# Side-chain swaps in a minibinder directed at TusC

The starting design is a 92-residue helical minibinder modelled against TusC, a subunit of a sulfurtransferase complex from Gammaproteobacteria. All structures here, and all reported gains and losses, come from computation rather than measurement.

Target sequence: MKSVAFVFSHMPYGTSSGLEGLNAALAVGRLNKNLGIFFIGDGILQLYPDQHPEIILNRHYYSTFYVLKLYGIKKYYLCFDSLVERGLSVKEFHLLDVNIVDSKTIKKQLVSYDHVLTF

Starting binder sequence: SKMEELLEKMKKEVLEELRKLGVTEVTEEEIEEAFEEARKMAEEDMRRMGKPFNRGTVFLIGMIAVIIIGKKYGLTLQEMDAIIDKLEALFN

Modelled complex:
């Protein structure tokens, strides 16, 4: 099967691109498990913990990662440079077994994918 | 407790909504198992984030349980989202 990378680059609020990316990853994931999920730029905020636990967890983004996880998708990457640029700490990103790697490594990995879809 | 009462309401709602979608083979035991698995996941994640178990945790448990069951029975994301909307209404 050809490899497919799904790149999430937009924040969880102000656009529907995260939901579009999830739908696409699930549709492809039914037939092809050779997927990589990448969170870069503002997309890293999709995994950022909600500050209001009593309202709960931003429903769209927590359901996104639980859906992906429960559907058996295993390759998750988060851009370290994007964290640094936004003043965020690695230890705040406990959800998913995400691999935090620098942007240079992400670019090398993305070149190796047969298809790259950005959301 | 009030949270255990809310969990039981959610289990009943999930079963009812699945039956409405034509998933008639689902059992109460499957619902219980899904909620137990969801509870373990939600509690672990809340612990890792340093957050207390509260009403938000209860809703998260319901959401994860719907995803577990929905995947098993081949529900679409839209169908799962509709069930989760019903669970959210229990919190109003």
């Amino acid at each position: 099967m050809k490899s497919v990378a799904f790149v999430f680059s937009h924040m969880p609020y102000g656009t529907s691109s995260g939901l579009e990316g999830l739908n696409a990853a699930l549709a492809v994931g039914r037939l092809n498990k050779n997927l990589g999920i990448f969170f870069i730029g503002d997309g890293i905020l999709q995994l950022y913990p909600d500050q209001h636990p009593e309202i709960i967890l931003n429903r769209h983004y927590y359901s996104t990662f639980y859906v992906l996880k429960l559907y058996g998708i295993k390759k998750y990457y988060l851009c370290f440079d994007s964290l640094v640029e936004r003043g965020l700490s690695v230890k705040e990103f406990h959800l998913l077994d995400v691999n935090i790697v620098d942007s240079k490594t992400i670019k090398k990995q993305l070149v190796s994918y047969d298809h790259v879809l950005t959301f | 407790s009030k949270m255990e009462e809310l969990l039981e309401k959610m289990k009943k709602e999930v079963l009812e909504e699945l039956r409405k979608l034509g998933v008639t083979e689902v059992t109460e035991e499957e619902i219980e198992e899904a909620f137990e698995e969801a509870r373990k996941m939600a509690e672990e994640d809340m612990r890792r984030m340093g957050k207390p178990f509260n009403r938000g945790t209860v809703f998260l448990i319901g959401m994860i349980a719907v995803i577990i069951i929905g995947k098993k029975y081949g529900l679409t994301l839209q169908e799962m989202d509709a069930i989760i909307d019903k669970l959210e209404a229990l919190f109003n």

The binder meets the target through its second, third and fourth helices. On helix 2, M41 rests against target Y66, K69 and L70, and D45 forms a hydrogen bond with target Y66. Helix 3 lays F59, L60, M63, I64, I67, I68 and K71 along the target surface from L57 to Y71. On helix 4, L77 sits against a largely nonpolar patch, while D81, D85 and E88 form salt bridges with target R59.

Each candidate is built from, and compared with, the best design so far, called the incumbent. Swaps always refer to binder positions.

## 1. L60V

Binder L60, on helix 3, lies against target L57 and Y66. The L60V variant's predicted grip on the target is far looser than before.

No reliable bound arrangement emerges. Valine is shorter than leucine and branches next to the backbone, so it may both fall short of these residues and suit the helix less well. The starting design remains the incumbent.

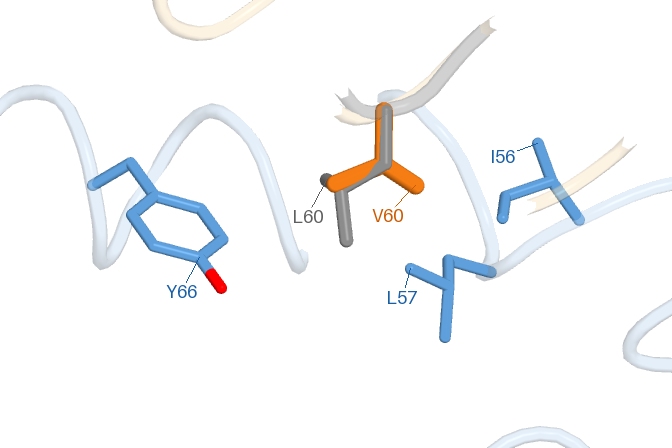
L60V overlaid on the earlier pose near target I56, L57 and Y66, with the old side chain in gray, the new one in orange and target residues in blue. These views use one predicted model apiece and draw its polar contacts as dashes; the description keeps to bonds found in a majority of the models.

## 2. K71R+T76V

Binder K71, on helix 3, touches target L70 and Y71, while T76, in the loop before helix 4, has no consistent target contact. The K71R+T76V substitution is predicted to enhance affinity greatly.

R71 lies against target Y71, and V76 just grazes target N23. Elsewhere, binder D45 adds packing against target Y66 and a salt bridge to K69, and binder L60 reaches target I55. Arginine's flat, charged end may suit the tyrosine ring, and valine may help position the loop, but neither swap is tested alone. This candidate becomes the incumbent, and both swaps carry forward.

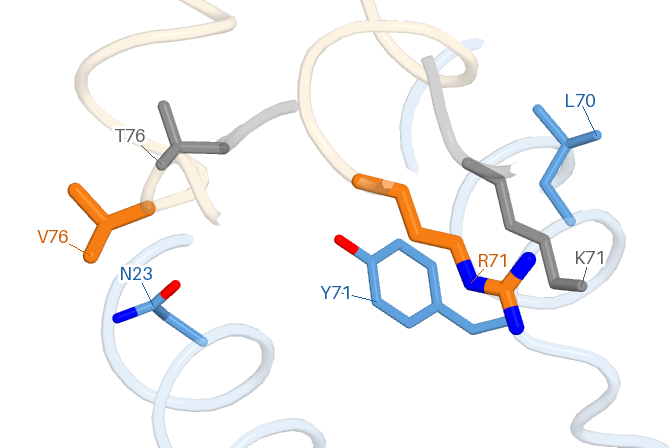
K71R+T76V beside target N23, L70 and Y71.

## 3. L77S+I84D

Both positions lie on helix 4. In the incumbent, binder L77 contacts target L19, L22, N23, L26 and V67, with a backbone hydrogen bond to N23, and binder I84 leans on target R59. Predicted affinity for L77S+I84D falls far below the incumbent's.

The model cannot place this binder with confidence. Serine offers little to a nonpolar patch, and aspartate adds charge among the already acidic D81, D85 and E88. Either could be responsible, and neither is kept.

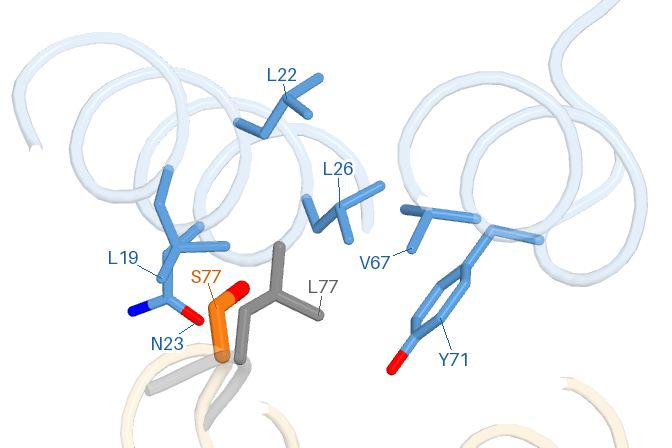
L77S overlaid on the earlier pose among target L19, L22, N23, L26 and V67.

## 4. L77E

This swap changes only binder L77, the leucine set against target L19, L22, N23, L26 and V67. The L77E variant is expected to hold the target far more loosely.

Its bound position is uncertain. Glutamate has enough length to reach the patch, but burying a carboxylate among leucines and valine probably costs hydration without supplying a charged partner. The incumbent keeps L77.

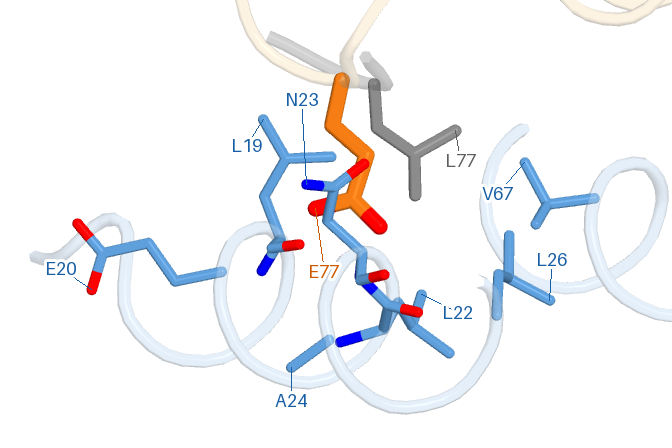
L77E overlaid on the earlier pose, with target L19, L22, N23, L26 and V67 nearby.

## 5. D45S

Binder D45, on helix 2, packs against and hydrogen-bonds to target Y66, and forms a salt bridge with target K69. The D45S substitution sharply reduces computed affinity.

The prediction settles on no dependable complex. Serine can form hydrogen bonds, but it is shorter and uncharged, so it probably cannot serve the tyrosine and lysine together. D45 stays.

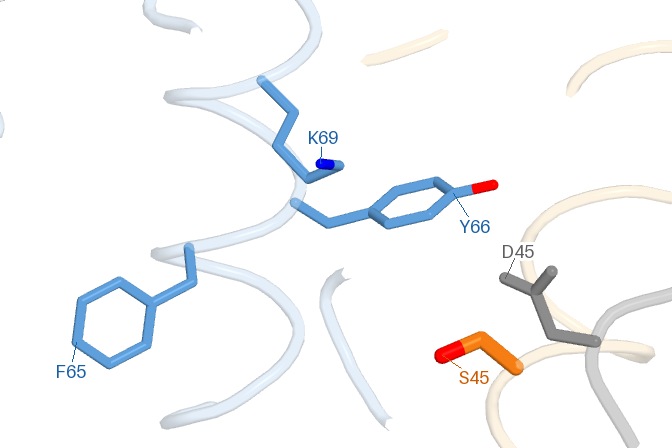
D45S next to target F65, Y66 and K69.

## 6. G56W+L60V

On helix 3, binder G56 only brushes target I55, while L60 now contacts target I55, Y62 and Y66. With G56W+L60V, modelled affinity is greatly diminished relative to the incumbent.

No trustworthy binding geometry results. Tryptophan may crowd the space near target I55, but L60V alone already produced a large predicted loss in the starting design, so this pair says little about tryptophan itself. Both swaps are dropped.

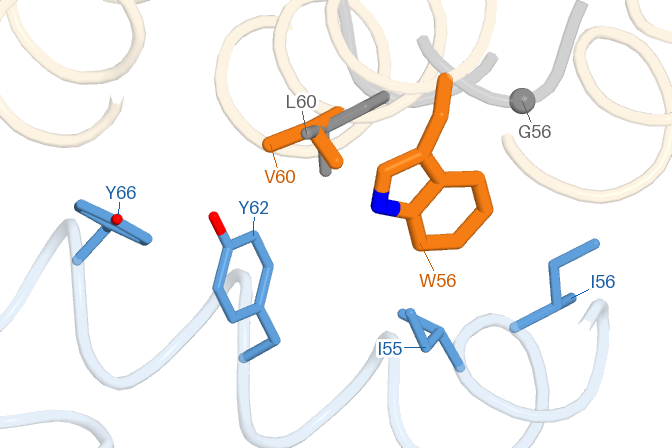
G56W+L60V with target I55, I56, Y62 and Y66.

## 7. L77A

Alanine replaces binder L77, which covers the target patch around L22, L26 and V67. The predicted grip of the L77A variant is much looser than the incumbent's.

The binder again lacks a well-defined placement. Alanine is nonpolar and favors helices, so the likely problem is lost volume: a methyl group cannot cover the surface that leucine does. The incumbent is unchanged.

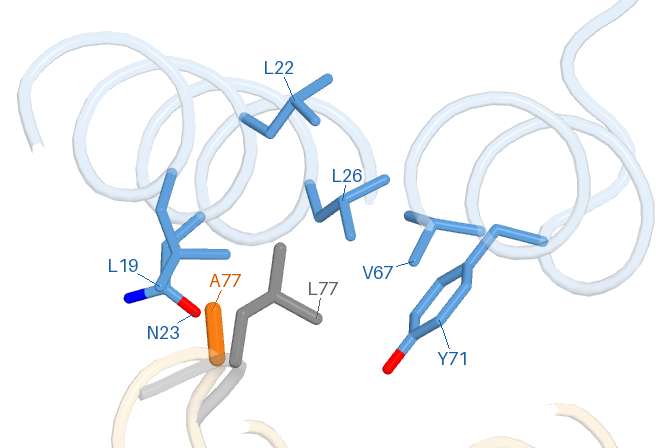
L77A overlaid on the earlier pose, facing target L19, L22, L26 and V67.

## 8. F59R

Binder F59, on helix 3, rests against target I56 and R59. The F59R substitution is predicted to reduce affinity by a wide margin.

The calculation leaves the docking unresolved. An aromatic ring can pack against both isoleucine and arginine, whereas the swap removes that ring and puts a positive charge near target R59. Lost packing and repulsion could both contribute, and F59 is retained.

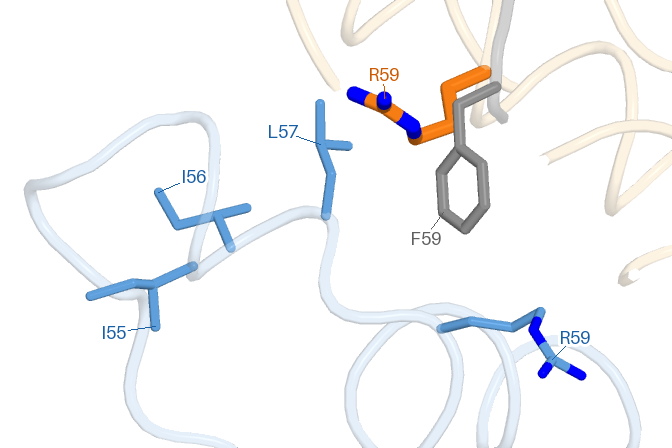
F59R near target I55, I56, L57 and R59.

## 9. I84M

Binder I84 sits on helix 4 and touches target R59. For I84M, computed affinity drops well below that of the incumbent.

M84 still contacts target R59, so the contacts do not explain the large loss. One possibility is that compact, branched isoleucine supports the local packing better than flexible methionine. The swap is discarded.

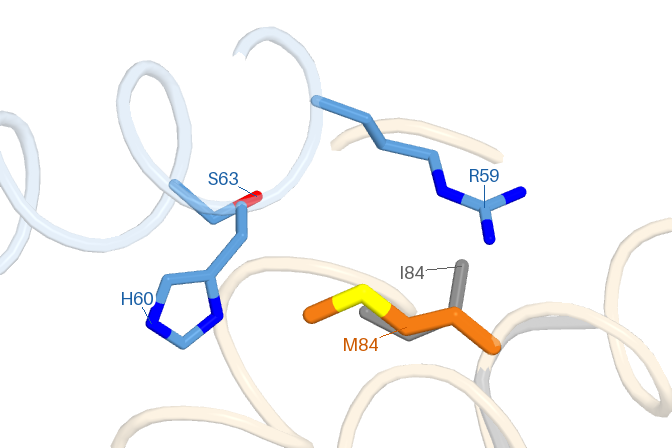
I84M near target R59, H60 and S63, with the earlier binder overlaid on the new pose.

## 10. R71Y

Binder R71, carried forward from candidate 2, lies against target Y71. The R71Y variant's grip is predicted to be far looser than before.

No convincing bound structure is obtained. Two tyrosines can stack in principle, but a rigid, neutral ring may lack the reach or charge that lets arginine settle here. R71 remains.

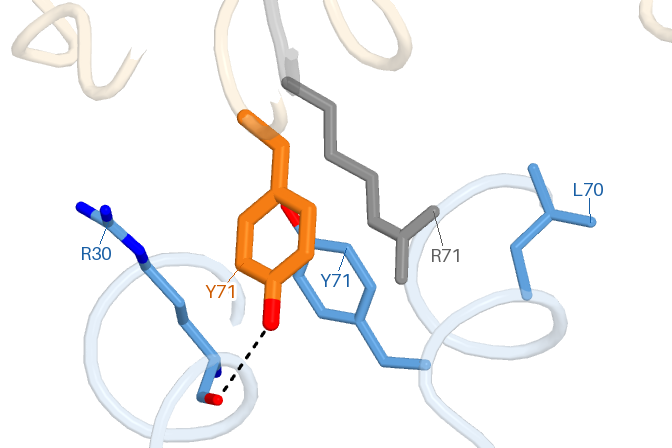
R71Y alongside target R30, L70 and Y71.

## 11. F59L+E88R

Binder F59 contacts target I56 and R59. Binder E88, on helix 4, also touches I56 and forms a salt bridge with R59. Together, F59L+E88R strongly reduce predicted affinity.

The binding mode becomes uncertain. Leucine gives up the aromatic face, while arginine turns an attraction to target R59 into a likely repulsion. Their separate effects are unknown, and the incumbent stands.

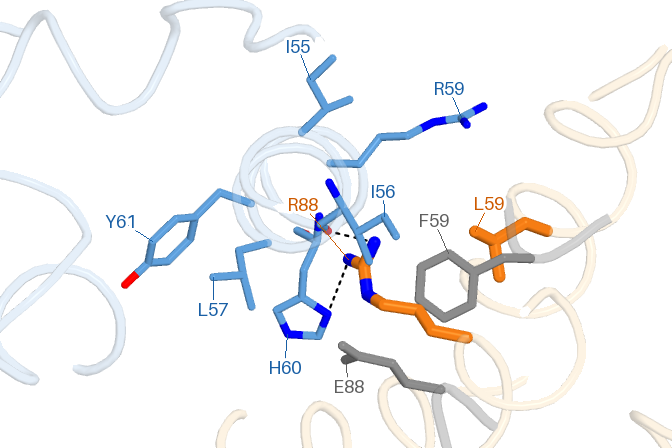
F59L+E88R around target I55, I56, R59 and H60.

## 12. D45W

Tryptophan takes the place of binder D45, the partner of target Y66 and K69. Expected affinity for D45W is far below the incumbent's.

The model finds no clear way to seat the binder. Like serine, tryptophan cannot form the salt bridge to target K69, and its bulk may also crowd Y66. Added nonpolar surface appears to be a poor exchange for aspartate's polar contacts, and the swap is not kept.

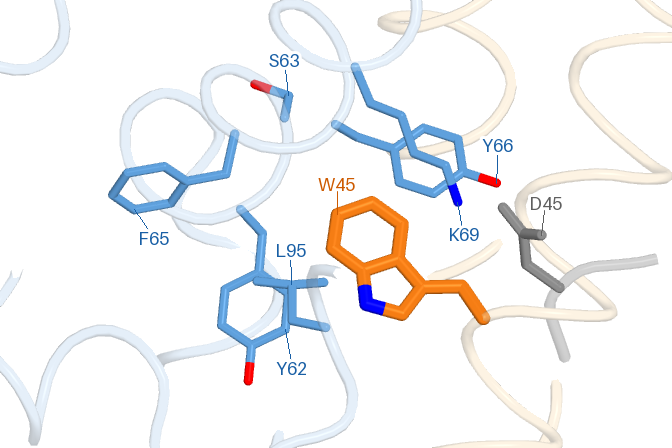
D45W with target Y62, Y66, K69 and L95.

## 13. R71M

This candidate puts methionine at binder position 71, where arginine meets target Y71. The R71M variant has a much looser modelled grip on the target.

M71 touches both target L70 and Y71. Binder I67 gains target S63 but loses Y66, binder L60 loses target Y62, and binder L77 loses target L19. The original lysine also touched L70 and Y71, so reaching both is evidently not sufficient. Taken with R71Y, the result suggests a preference for arginine's charged, planar tip, which the incumbent retains.

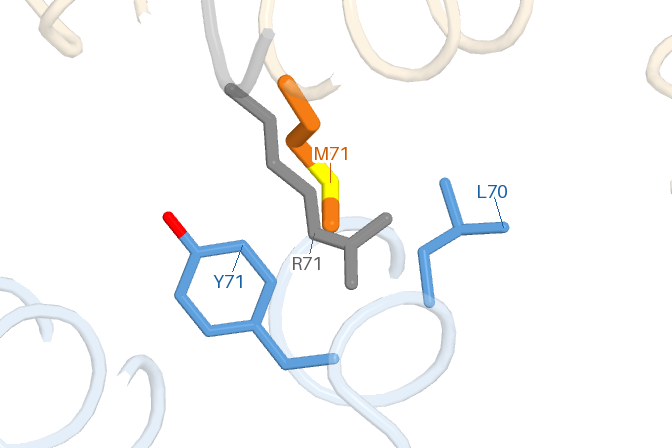
R71M beside target L70 and Y71.

## 14. I64V

Binder I64, in the middle of helix 3, sits against target Y66. The I64V substitution lowers predicted affinity substantially.

The complex can no longer be modelled reliably. Valine keeps the branching and lacks only one carbon, which suggests that close packing against the tyrosine, or within the binder, depends on isoleucine's full length. I64 stays in place.

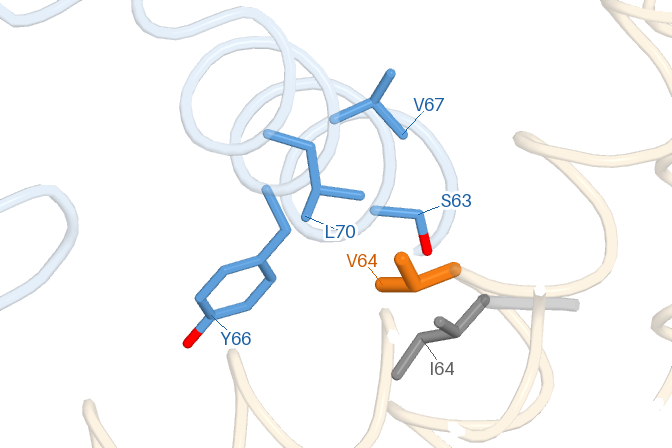
I64V near target S63, Y66, V67 and L70.

## 15. D45E

Glutamate replaces binder D45, which links target Y66 and K69. For D45E, predicted affinity is greatly diminished versus the incumbent.

No secure placement is found even though the charge is preserved. The extra methylene probably moves the carboxylate away from the position that suits both partners. With the serine and tryptophan results, this points to a need for aspartate's combination of length and charge. The incumbent is unchanged.

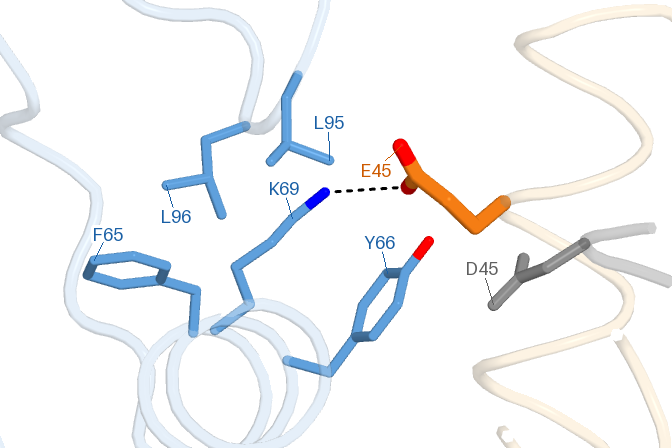
D45E near target F65, Y66, K69 and L95.

## 16. I67V+L77W

Binder I67, on helix 3, contacts target Y66, V67 and L70, while L77 covers target L19, L22, N23, L26 and V67. The I67V+L77W variant is computed to grip the target far less tightly.

The binder shifts on the target. Its V67 keeps target V67 and L70 but loses Y66, and W77 hydrogen-bonds to N23 and touches L26 and V67 but misses L19 and L22. Binder I64 and R71 gain contacts with target L70, while binder M41, F59 and L60 lose target K69, I56 and I55, respectively.

A bulky ring at one site and a shortened side chain at the other may unseat the helices, although their effects cannot be separated. Neither swap carries forward.

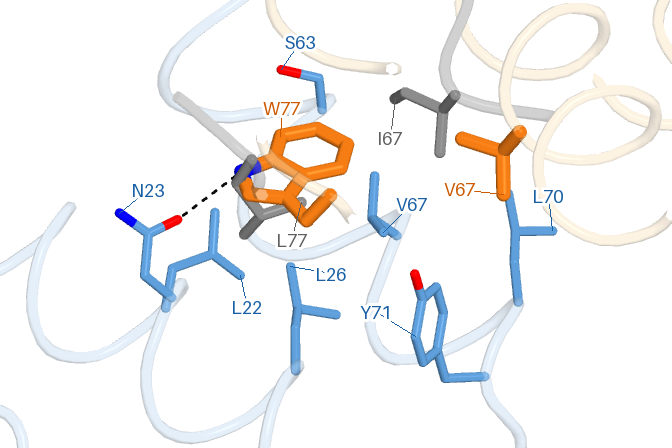
I67V+L77W among target L22, N23, L26, V67 and L70.

## 17. G56D

Binder G56, near the start of helix 3, makes only glancing contact with target I55. The G56D substitution is predicted to enhance affinity.

D56 packs against target E54 and I55 and hydrogen-bonds to the backbone of I55 and I56. Binder K51 also gains a hydrogen bond to the backbone of target P53. Aspartate probably caps exposed backbone NH groups at the start of a short target helix, which would explain why an acid is favored even beside target E54. This candidate becomes the incumbent.

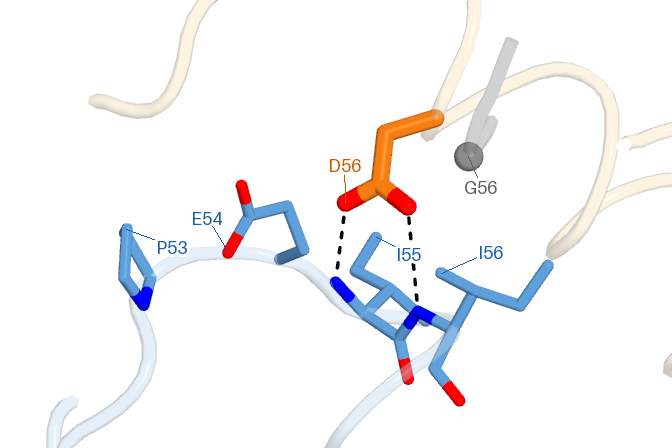
G56D beside target P53, E54, I55 and I56.

## 18. M46K

Binder M46, on helix 2, rests against target I55 in the incumbent. With M46K, modelled affinity falls far short of the incumbent's.

The bound arrangement is poorly determined. Lysine is similarly long and flexible, but it probably brings a charge into a nonpolar contact that methionine fills without that penalty. M46 is retained.

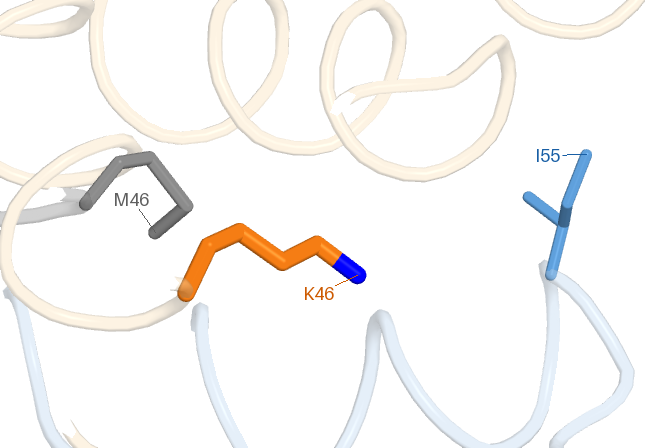
M46K next to target I55.

## The resulting design

The best design overall is candidate 17, which carries K71R+T76V+G56D. Its interface is modelled with confidence, and its predicted affinity is far above that of the starting design.

Final binder sequence: SKMEELLEKMKKEVLEELRKLGVTEVTEEEIEEAFEEARKMAEEDMRRMGKPFNRDTVFLIGMIAVIIIGRKYGLVLQEMDAIIDKLEALFN

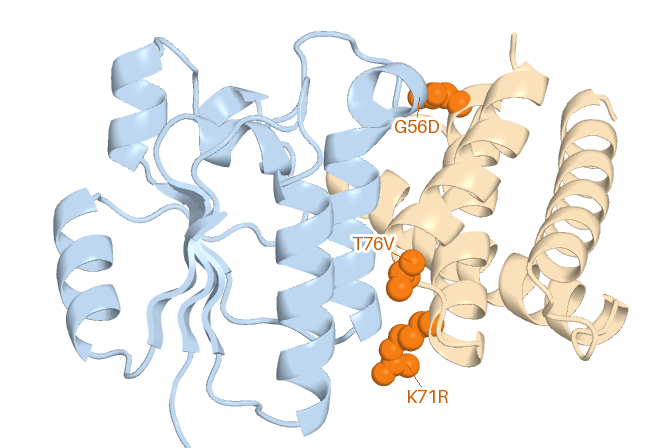
The whole final complex, with the target in pale blue, the binder in pale orange and the side chains of K71R+T76V+G56D as orange spheres.

## What the target asks of a binder

The predictions favor closely fitted nonpolar side chains across the center of the site. Binder L60 and I64 meet target Y66, L77 covers the patch around target L22, L26 and V67, and M46 rests on target I55. Binder F59 and I84 pack against target R59, and arginine and methionine, respectively, are poor replacements. Binder I67 also lies in this core, although it is changed only in combination.

Around that core, the predictions favor precisely placed polar groups: aspartate at binder 45 for target Y66 and K69, and aspartate at 56 for the backbone of target I55 and I56. Arginine at 71 suits target Y71, with its gain over lysine seen only alongside V76. Binder D81, D85 and E88 pair with target R59, though their individual contributions are not isolated.

The computed results argue against shortening the core side chains, putting charge into nonpolar contacts, or bringing positive charge near target R59. They also discourage treating similar residues as interchangeable, since L60V, I64V, I84M and D45E each cause a large predicted loss.